Engineer: The target is a type II toxin-antitoxin system RelE/ParE family toxin from Enterobacterales: MFLVIRISWEEIAQTDREQIYLYFFERAGLLLADTMDTKFSEMAELLKVSPYAGIKARNSPDERYRKLVVPHFPFIMLYRYDEDIENIKILRILHISLSPSACEGLFLYIDVVTVWTFLF

The starting antibody Fv is: VH: EVQLVQSGAEVKKPGSSVKVSCKASGGTFNKYSFSWVRQAPGQGLEWMGAIIPKYGTPNYAQKFQGRVTITADESTSTAYMELSSLRSEDTAVYYCARSRPYQIYFEYWGQGTLVTVSS VL: NFMLTQPHSVSESPGKTVTISCTRSSGDGLQLIVQWYQQRPGSAPTTVIYENDYRPSGVPDRFSGSIDSSSNSASLTISGLKTEDEADYYCQSYDYSTLHPVFGGGTKLTVL

Analyst: Every structure and outcome here is a computed prediction, not a lab measurement.

Engineer: Numbering each chain sequentially, suppose we introduce heavy chain (HC) tyrosine 55 to histidine, HC proline 101 to alanine and light chain (LC) leucine 99 to asparagine. On the target, the tyrosine touches Val4 and hydrogen-bonds to Glu86, the proline grazes Tyr52 and Glu83, and the leucine rests on Val49. What happens to binding?

Analyst: It likely improves, making this variant the incumbent, our best so far. HC His55 keeps both partners, HC Ala101 grazes target Tyr52, and LC Asn99 hydrogen-bonds to target Ser50. That new bond may help, though the three mutations share the credit.

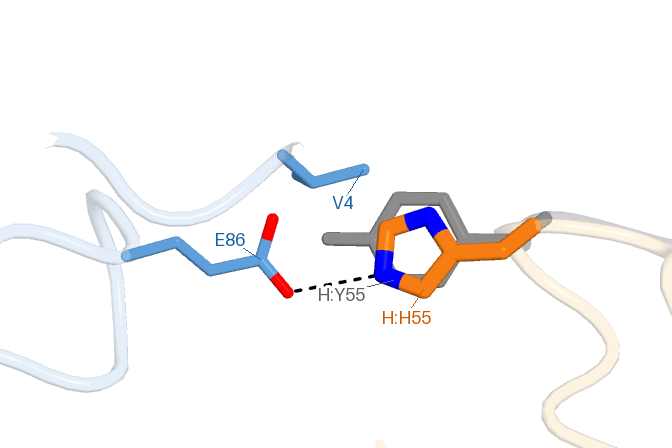
HC tyrosine 55 to histidine by target Val4 and Glu86, with the old side chain gray, the new orange and the target blue. Only one of the repeated predictions is pictured each time, with dashes for its possible hydrogen bonds; some don't hold up in repeat predictions, and the text doesn't count them.

Engineer: Next are HC alanine 101 to leucine, HC isoleucine 104 to proline and LC tyrosine 96 to arginine. Both HC residues brush target Tyr52, while the tyrosine lies against target Leu46, Ser50 and Ala53. Does the binder hold on any differently?

Analyst: Yes, it is predicted to lose much of its hold, so the incumbent stays. No reliable pose emerges, but a charge may be unwelcome on that largely nonpolar patch.

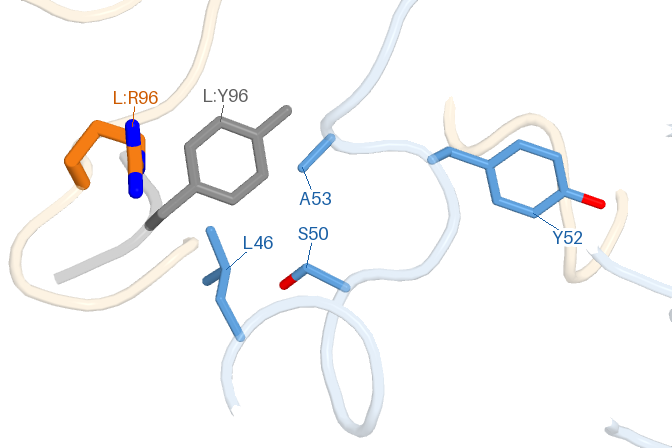
LC tyrosine 96 to arginine, overlaid on the earlier pose near target Leu46, Ser50 and Ala53.

Engineer: Take HC lysine 54 to phenylalanine, LC aspartate 53 to arginine and LC tyrosine 96 to methionine. The lysine and aspartate form salt bridges with target Glu86 and Arg58 respectively, and the tyrosine covers that same patch. Does this bind more tightly than the incumbent?

Analyst: No, predicted binding is far weaker, with no dependable pose. Both bridges presumably go, and the new arginine would face another arginine.

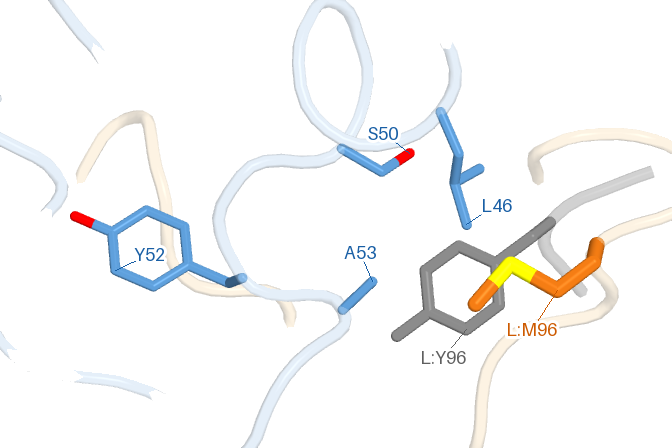
LC tyrosine 96 to methionine, overlaid on the earlier pose near target Leu46, Ser50 and Ala53.

Engineer: I'm considering ordering HC glutamine 103 to asparagine, LC glycine 29 to aspartate and LC tyrosine 94 to glutamate. The glutamine leans on target Tyr52, while the others skim target Pro71 and Ser50 respectively. Better or worse?

Analyst: Better in the prediction, and it becomes the incumbent. LC Asp29 meets target Pro71 and hydrogen-bonds to His72, LC Glu94 hydrogen-bonds to target Ser50, and HC Asn103 retains target Tyr52. HC Arg100 also gains a salt bridge to target Glu63. The added polar pairings plausibly contribute together.

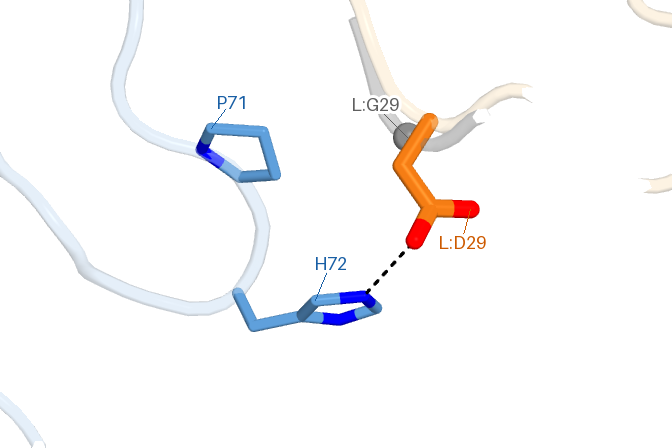
LC glycine 29 to aspartate beside target Pro71 and His72.

Engineer: Now HC lysine 31 to arginine, LC leucine 30 to lysine and LC isoleucine 33 to threonine. On the target, the original lysine pairs with Asp84, the leucine contacts Leu46 and Pro71, and the isoleucine contacts Ala53 and Ile55. Is binding tightened or loosened?

Analyst: Greatly loosened, by the look of the prediction. The placement is uncertain, but making two hydrophobic contacts polar is a likely cost.

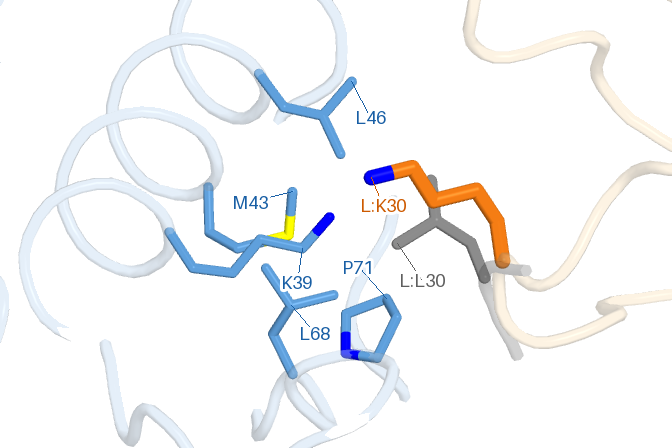
LC leucine 30 to lysine, superimposed on the earlier pose near target Met43, Leu46 and Pro71.

Engineer: Suppose we introduce HC alanine 101 to serine, LC leucine 30 to glutamate and LC aspartate 53 to glutamate. The alanine grazes target Tyr52 and Tyr81, the leucine sits on target Leu46 and Pro71, and the aspartate pairs with target Arg58. What happens?

Analyst: Binding probably weakens sharply, and no convincing pose appears. Variants with either charge at LC position 30 fare badly, suggesting a need for hydrocarbon there, though neither isolates that mutation.

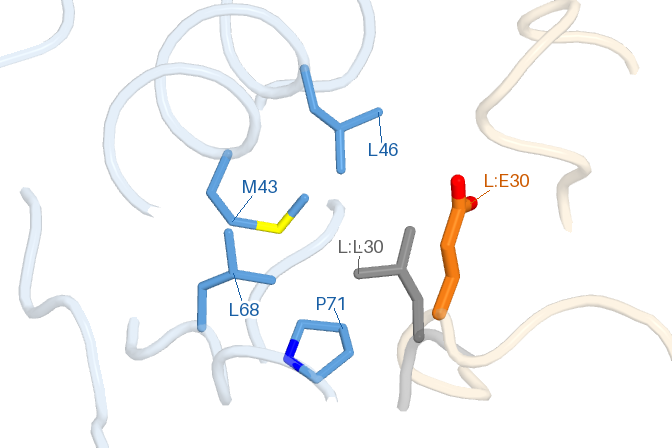
LC leucine 30 to glutamate, superimposed on the earlier pose near target Met43, Leu46 and Pro71.

Engineer: What if we swap in HC asparagine 59 to tryptophan, HC asparagine 103 to arginine and LC isoleucine 33 to tyrosine? The first has no stable partner, the second touches target Tyr52, and the third target Ala53 and Ile55. Does the hold change?

Analyst: Yes, the modelled hold is far weaker. HC Trp59 reaches target Phe2, and HC Arg103 keeps target Tyr52 but sits near the positive Arg66. LC Tyr33 loses the isoleucine's packing and only brushes target Arg66. Repulsion and lost packing probably outweigh the gains.

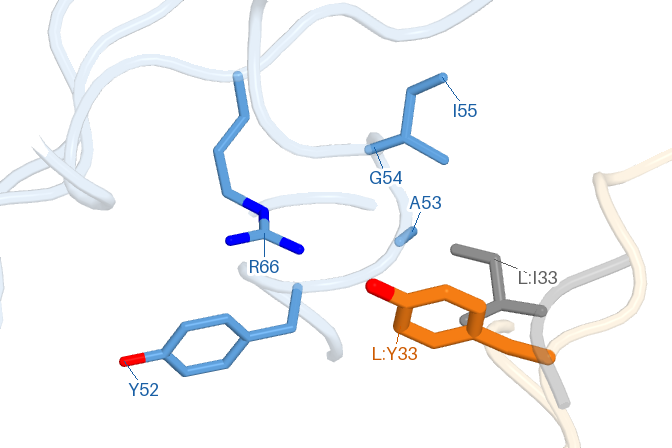
LC isoleucine 33 to tyrosine among target Ala53, Ile55 and Arg66.

Engineer: Consider LC aspartate 29 to valine, LC tyrosine 96 to threonine and LC threonine 98 to valine. The aspartate engages target Pro71 and His72, the tyrosine covers target Leu46, Ser50 and Ala53, and LC Thr98 has no lasting contact. Is this tighter than the incumbent?

Analyst: No, binding is expected to be much weaker, and the pose is unresolved. Valine cannot supply the side-chain hydrogen bond to target His72, and threonine probably covers less surface than the ring.

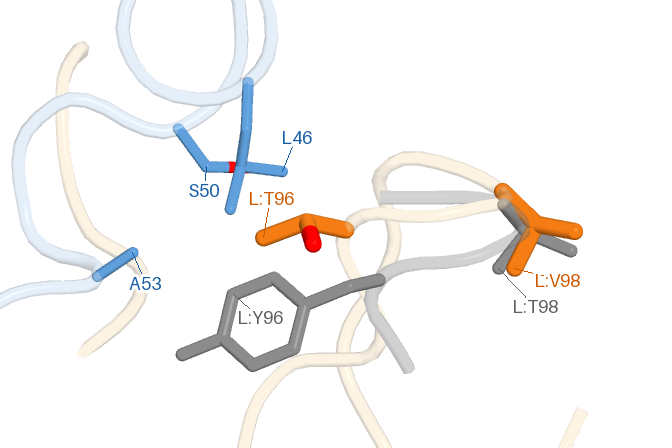
LC tyrosine 96 to threonine and threonine 98 to valine, placed on the earlier pose with target Leu46, Ser50 and Ala53.

Engineer: Another candidate to order has HC arginine 100 to threonine, HC asparagine 103 to tryptophan and LC leucine 30 to isoleucine. Both HC residues touch target Tyr52, the arginine also bridges to target Glu63 and Glu83, and the leucine meets target Leu46 and Pro71. Better or worse?

Analyst: Far worse in predicted binding, without a trustworthy pose. Lost salt bridges could explain it, as could the tryptophan's bulk or the isoleucine's different branching.

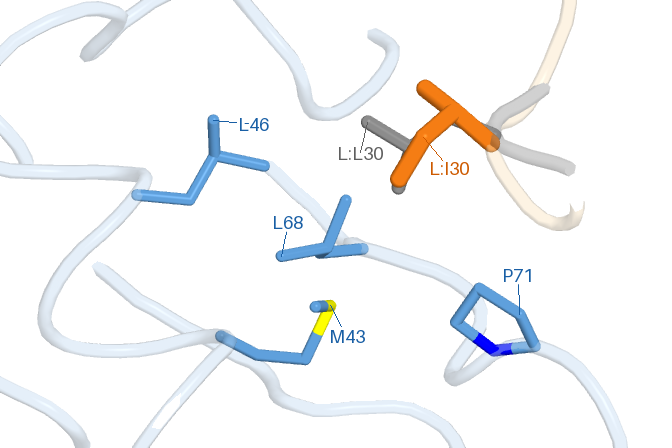
LC leucine 30 to isoleucine, placed on the earlier pose near target Met43, Leu46 and Pro71.

Engineer: Try HC alanine 101 to phenylalanine, HC tyrosine 102 to lysine and LC aspartate 53 to arginine. On the target, the alanine skims Tyr52 and Tyr81, the tyrosine rests on Ile5 and Pro51 and hydrogen-bonds to Glu86, and the aspartate pairs with Arg58. Tightened or loosened?

Analyst: Loosened a great deal, according to the prediction, which settles on no clear pose. Removing the tyrosine's packing and reversing the charge opposite target Arg58 are both plausible causes.

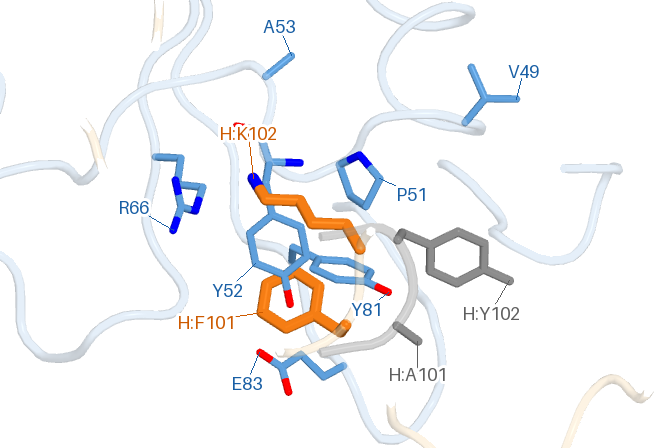
HC tyrosine 102 to lysine and alanine 101 to phenylalanine, overlaid on the earlier pose near target Pro51, Tyr52 and Tyr81.

Engineer: Suppose we make HC alanine 101 to isoleucine, HC asparagine 103 to glutamine and LC asparagine 99 to glycine. The alanine brushes target Tyr52 and Tyr81, HC Asn103 touches target Tyr52, and LC Asn99 contacts target Val49 and Ser50. What happens to binding?

Analyst: Probably little change, so the incumbent stays. Both HC replacements keep their partners, LC Gly99 loses contact, and HC Arg100 releases target Tyr52 and Glu63. Those contacts may be dispensable, or their loss offset in ways the structure doesn't show.

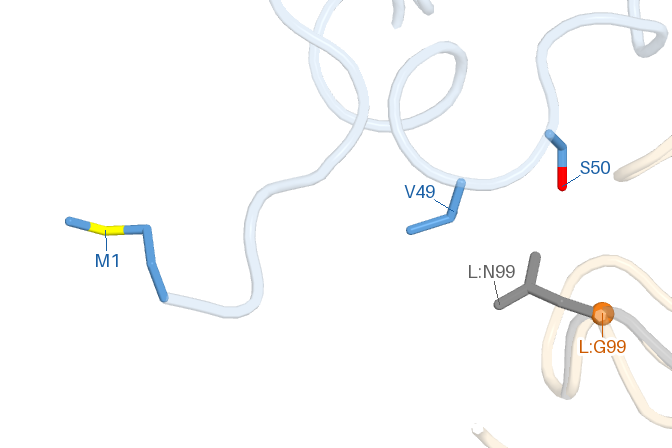
LC asparagine 99 to glycine near target Val49 and Ser50.

Engineer: How about HC isoleucine 104 to proline, HC phenylalanine 106 to leucine and LC proline 101 to isoleucine? None steadily touches the target in the incumbent. Does the binder hold on differently?

Analyst: Yes, it is predicted to hold on better, and this is the new incumbent. Of the three, only HC Pro104 even grazes the target, at Tyr52. Elsewhere, HC Tyr102 gains packing against target Tyr52, LC Tyr96 hydrogen-bonds to that residue's backbone, and LC Gln31 meets target Ile55. HC Tyr102 and LC Glu94 lose their hydrogen bonds, and HC Arg100 leaves target Tyr52. The benefit looks indirect, perhaps through loop shape.

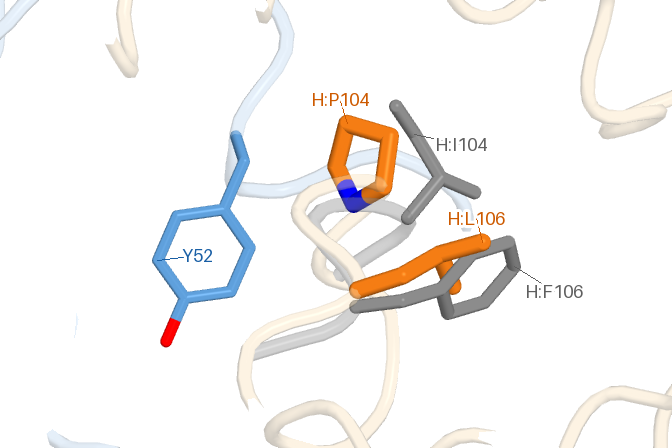
HC isoleucine 104 to proline and phenylalanine 106 to leucine, with target Tyr52.

Engineer: Take LC glutamine 31 to leucine, LC isoleucine 33 to glutamate and LC glutamate 51 to arginine. On the target, the glutamine touches Ile55, the isoleucine covers Ala53 and Ile55, and the glutamate bridges to Arg66. Does this bind more tightly than the incumbent?

Analyst: No, computed binding is far weaker, with no credible pose. The variant probably puts a charge against nonpolar surface and turns attraction to target Arg66 into repulsion.

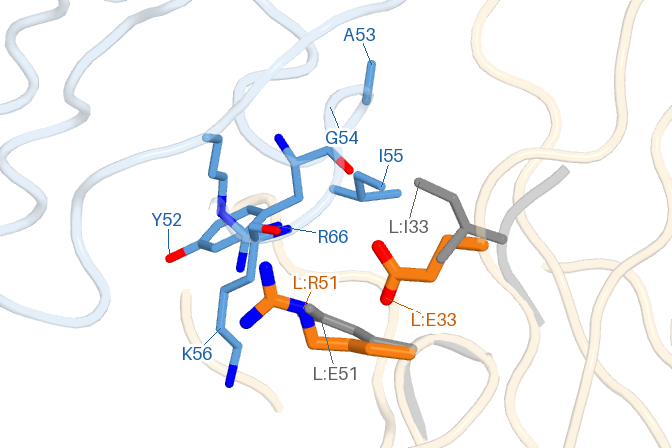
LC glutamate 51 to arginine and isoleucine 33 to glutamate, set on the earlier pose near target Ala53, Ile55 and Arg66.

Engineer: I could order HC arginine 100 to glutamine, HC asparagine 103 to leucine and LC glutamate 51 to serine. The originals engage target Glu83, Tyr52 and Arg66 respectively. Better or worse?

Analyst: Worse, with a steep predicted drop. The pose is too uncertain to read, but giving up two salt bridges at once is a reasonable explanation.

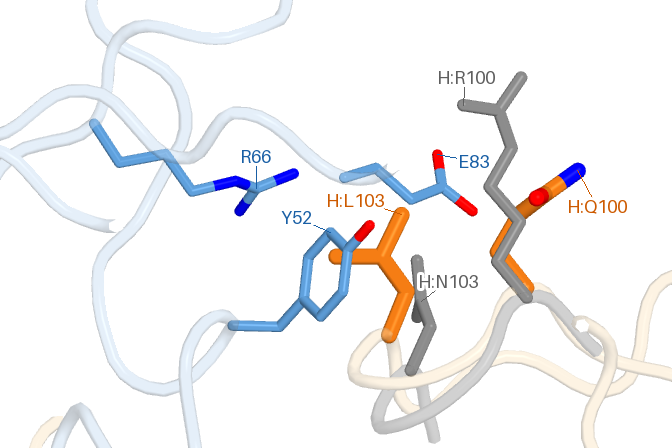
HC arginine 100 to glutamine and asparagine 103 to leucine, set on the earlier pose near target Tyr52, Arg66 and Glu83.

Engineer: Now HC histidine 55 to tyrosine, HC alanine 101 to histidine and LC aspartate 29 to phenylalanine. On the target, HC His55 hydrogen-bonds to Glu86, the alanine grazes Tyr52, Tyr81 and Glu83, and the aspartate holds Pro71 and His72. Is binding tightened or loosened?

Analyst: Loosened, as modelled. HC Tyr55 keeps the bond and touches target Leu3, while HC His101 makes only glancing contacts. LC Phe29 loses the aspartate's contacts, which may be the cost, even though LC Asp28 picks up target His72.

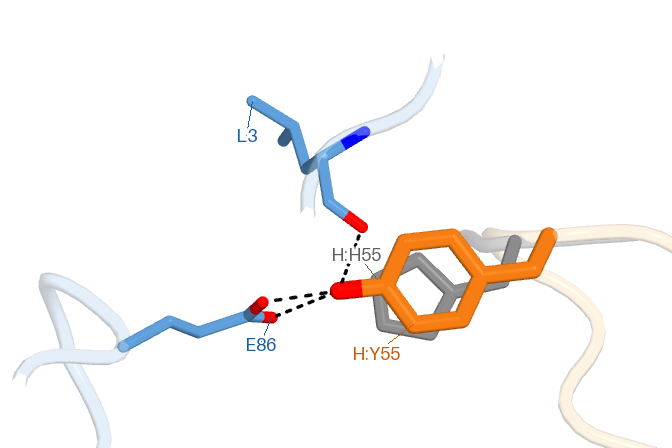
HC histidine 55 to tyrosine beside target Leu3 and Glu86.

Engineer: Suppose we introduce LC glutamate 51 to alanine, LC tyrosine 96 to leucine and LC asparagine 99 to glycine. On the target, the glutamate pairs with Arg66, the tyrosine contacts Ser50, Ala53 and the Tyr52 backbone, and the asparagine hydrogen-bonds to Ser50. What happens?

Analyst: Binding is predicted to weaken, so the incumbent stays. LC Leu96 still covers target Leu46, Ser50 and Ala53, with a backbone hydrogen bond to Ser50. However, LC Ala51 has no partner and LC Gly99 only skims the surface. The lost salt bridge and side-chain hydrogen bonds probably outweigh the new contacts.

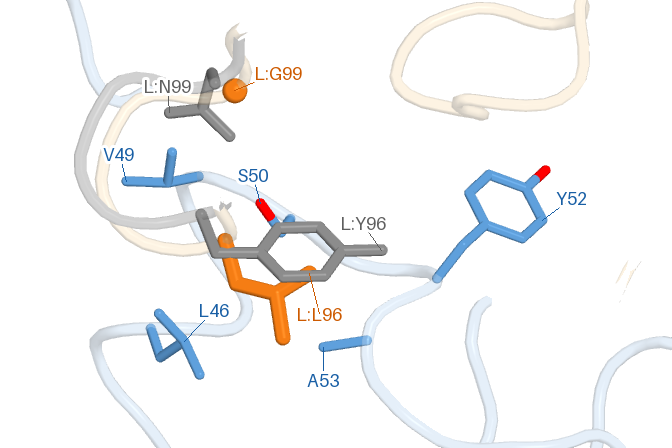
LC tyrosine 96 to leucine and asparagine 99 to glycine near target Leu46, Val49, Ser50 and Ala53.

Engineer: Which design is best overall?

Analyst: The incumbent, whose predicted binding is far better than the start's. It carries HC His55, Ala101, Asn103, Pro104 and Leu106, with LC Asp29, Glu94, Asn99 and Ile101: VH: EVQLVQSGAEVKKPGSSVKVSCKASGGTFNKYSFSWVRQAPGQGLEWMGAIIPKHGTPNYAQKFQGRVTITADESTSTAYMELSSLRSEDTAVYYCARSRAYNPYLEYWGQGTLVTVSS VL: NFMLTQPHSVSESPGKTVTISCTRSSGDDLQLIVQWYQQRPGSAPTTVIYENDYRPSGVPDRFSGSIDSSSNSASLTISGLKTEDEADYYCQSEDYSTNHIVFGGGTKLTVL

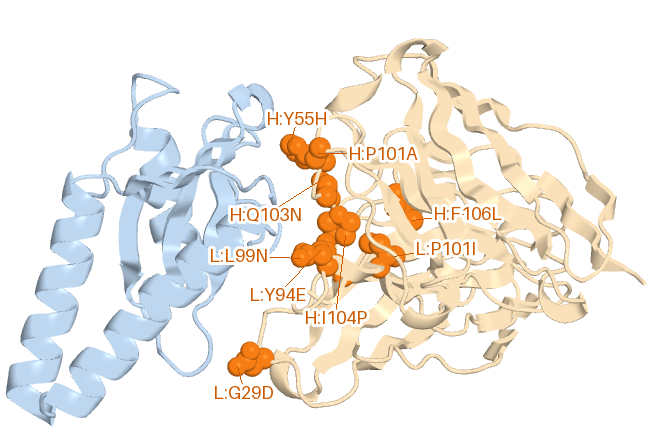
The final complex, with the target pale blue, the binder pale orange and side chains that differ from the start as orange spheres.

Engineer: What does this target want from a binder?

Analyst: The mutations come in groups, so individual roles are inferred. The predictions favor a hydrophobic and aromatic centre: LC Leu30 on target Leu46 and Pro71, LC Ile33 on target Ala53 and Ile55, LC Tyr96 on target Ser50 and Ala53, and HC Tyr102 on target Ile5, Pro51 and Tyr52. A neutral amide at HC position 103 also suits target Tyr52.

Around that centre they favor complementary charges, with LC Glu51 and Asp53 facing target Arg66 and Arg58, and HC Lys54 and Arg100 facing target Glu86 and Glu83. LC Asp29 and HC His55 add hydrogen bonds to target His72 and Glu86. HC position 101 and LC position 99 seem more tolerant, and loop residues with little contact are worth varying. The predictions argue against charges on the nonpolar patches, a bulky ring at LC position 33, lost salt bridges, and positive side chains near target Arg58 or Arg66.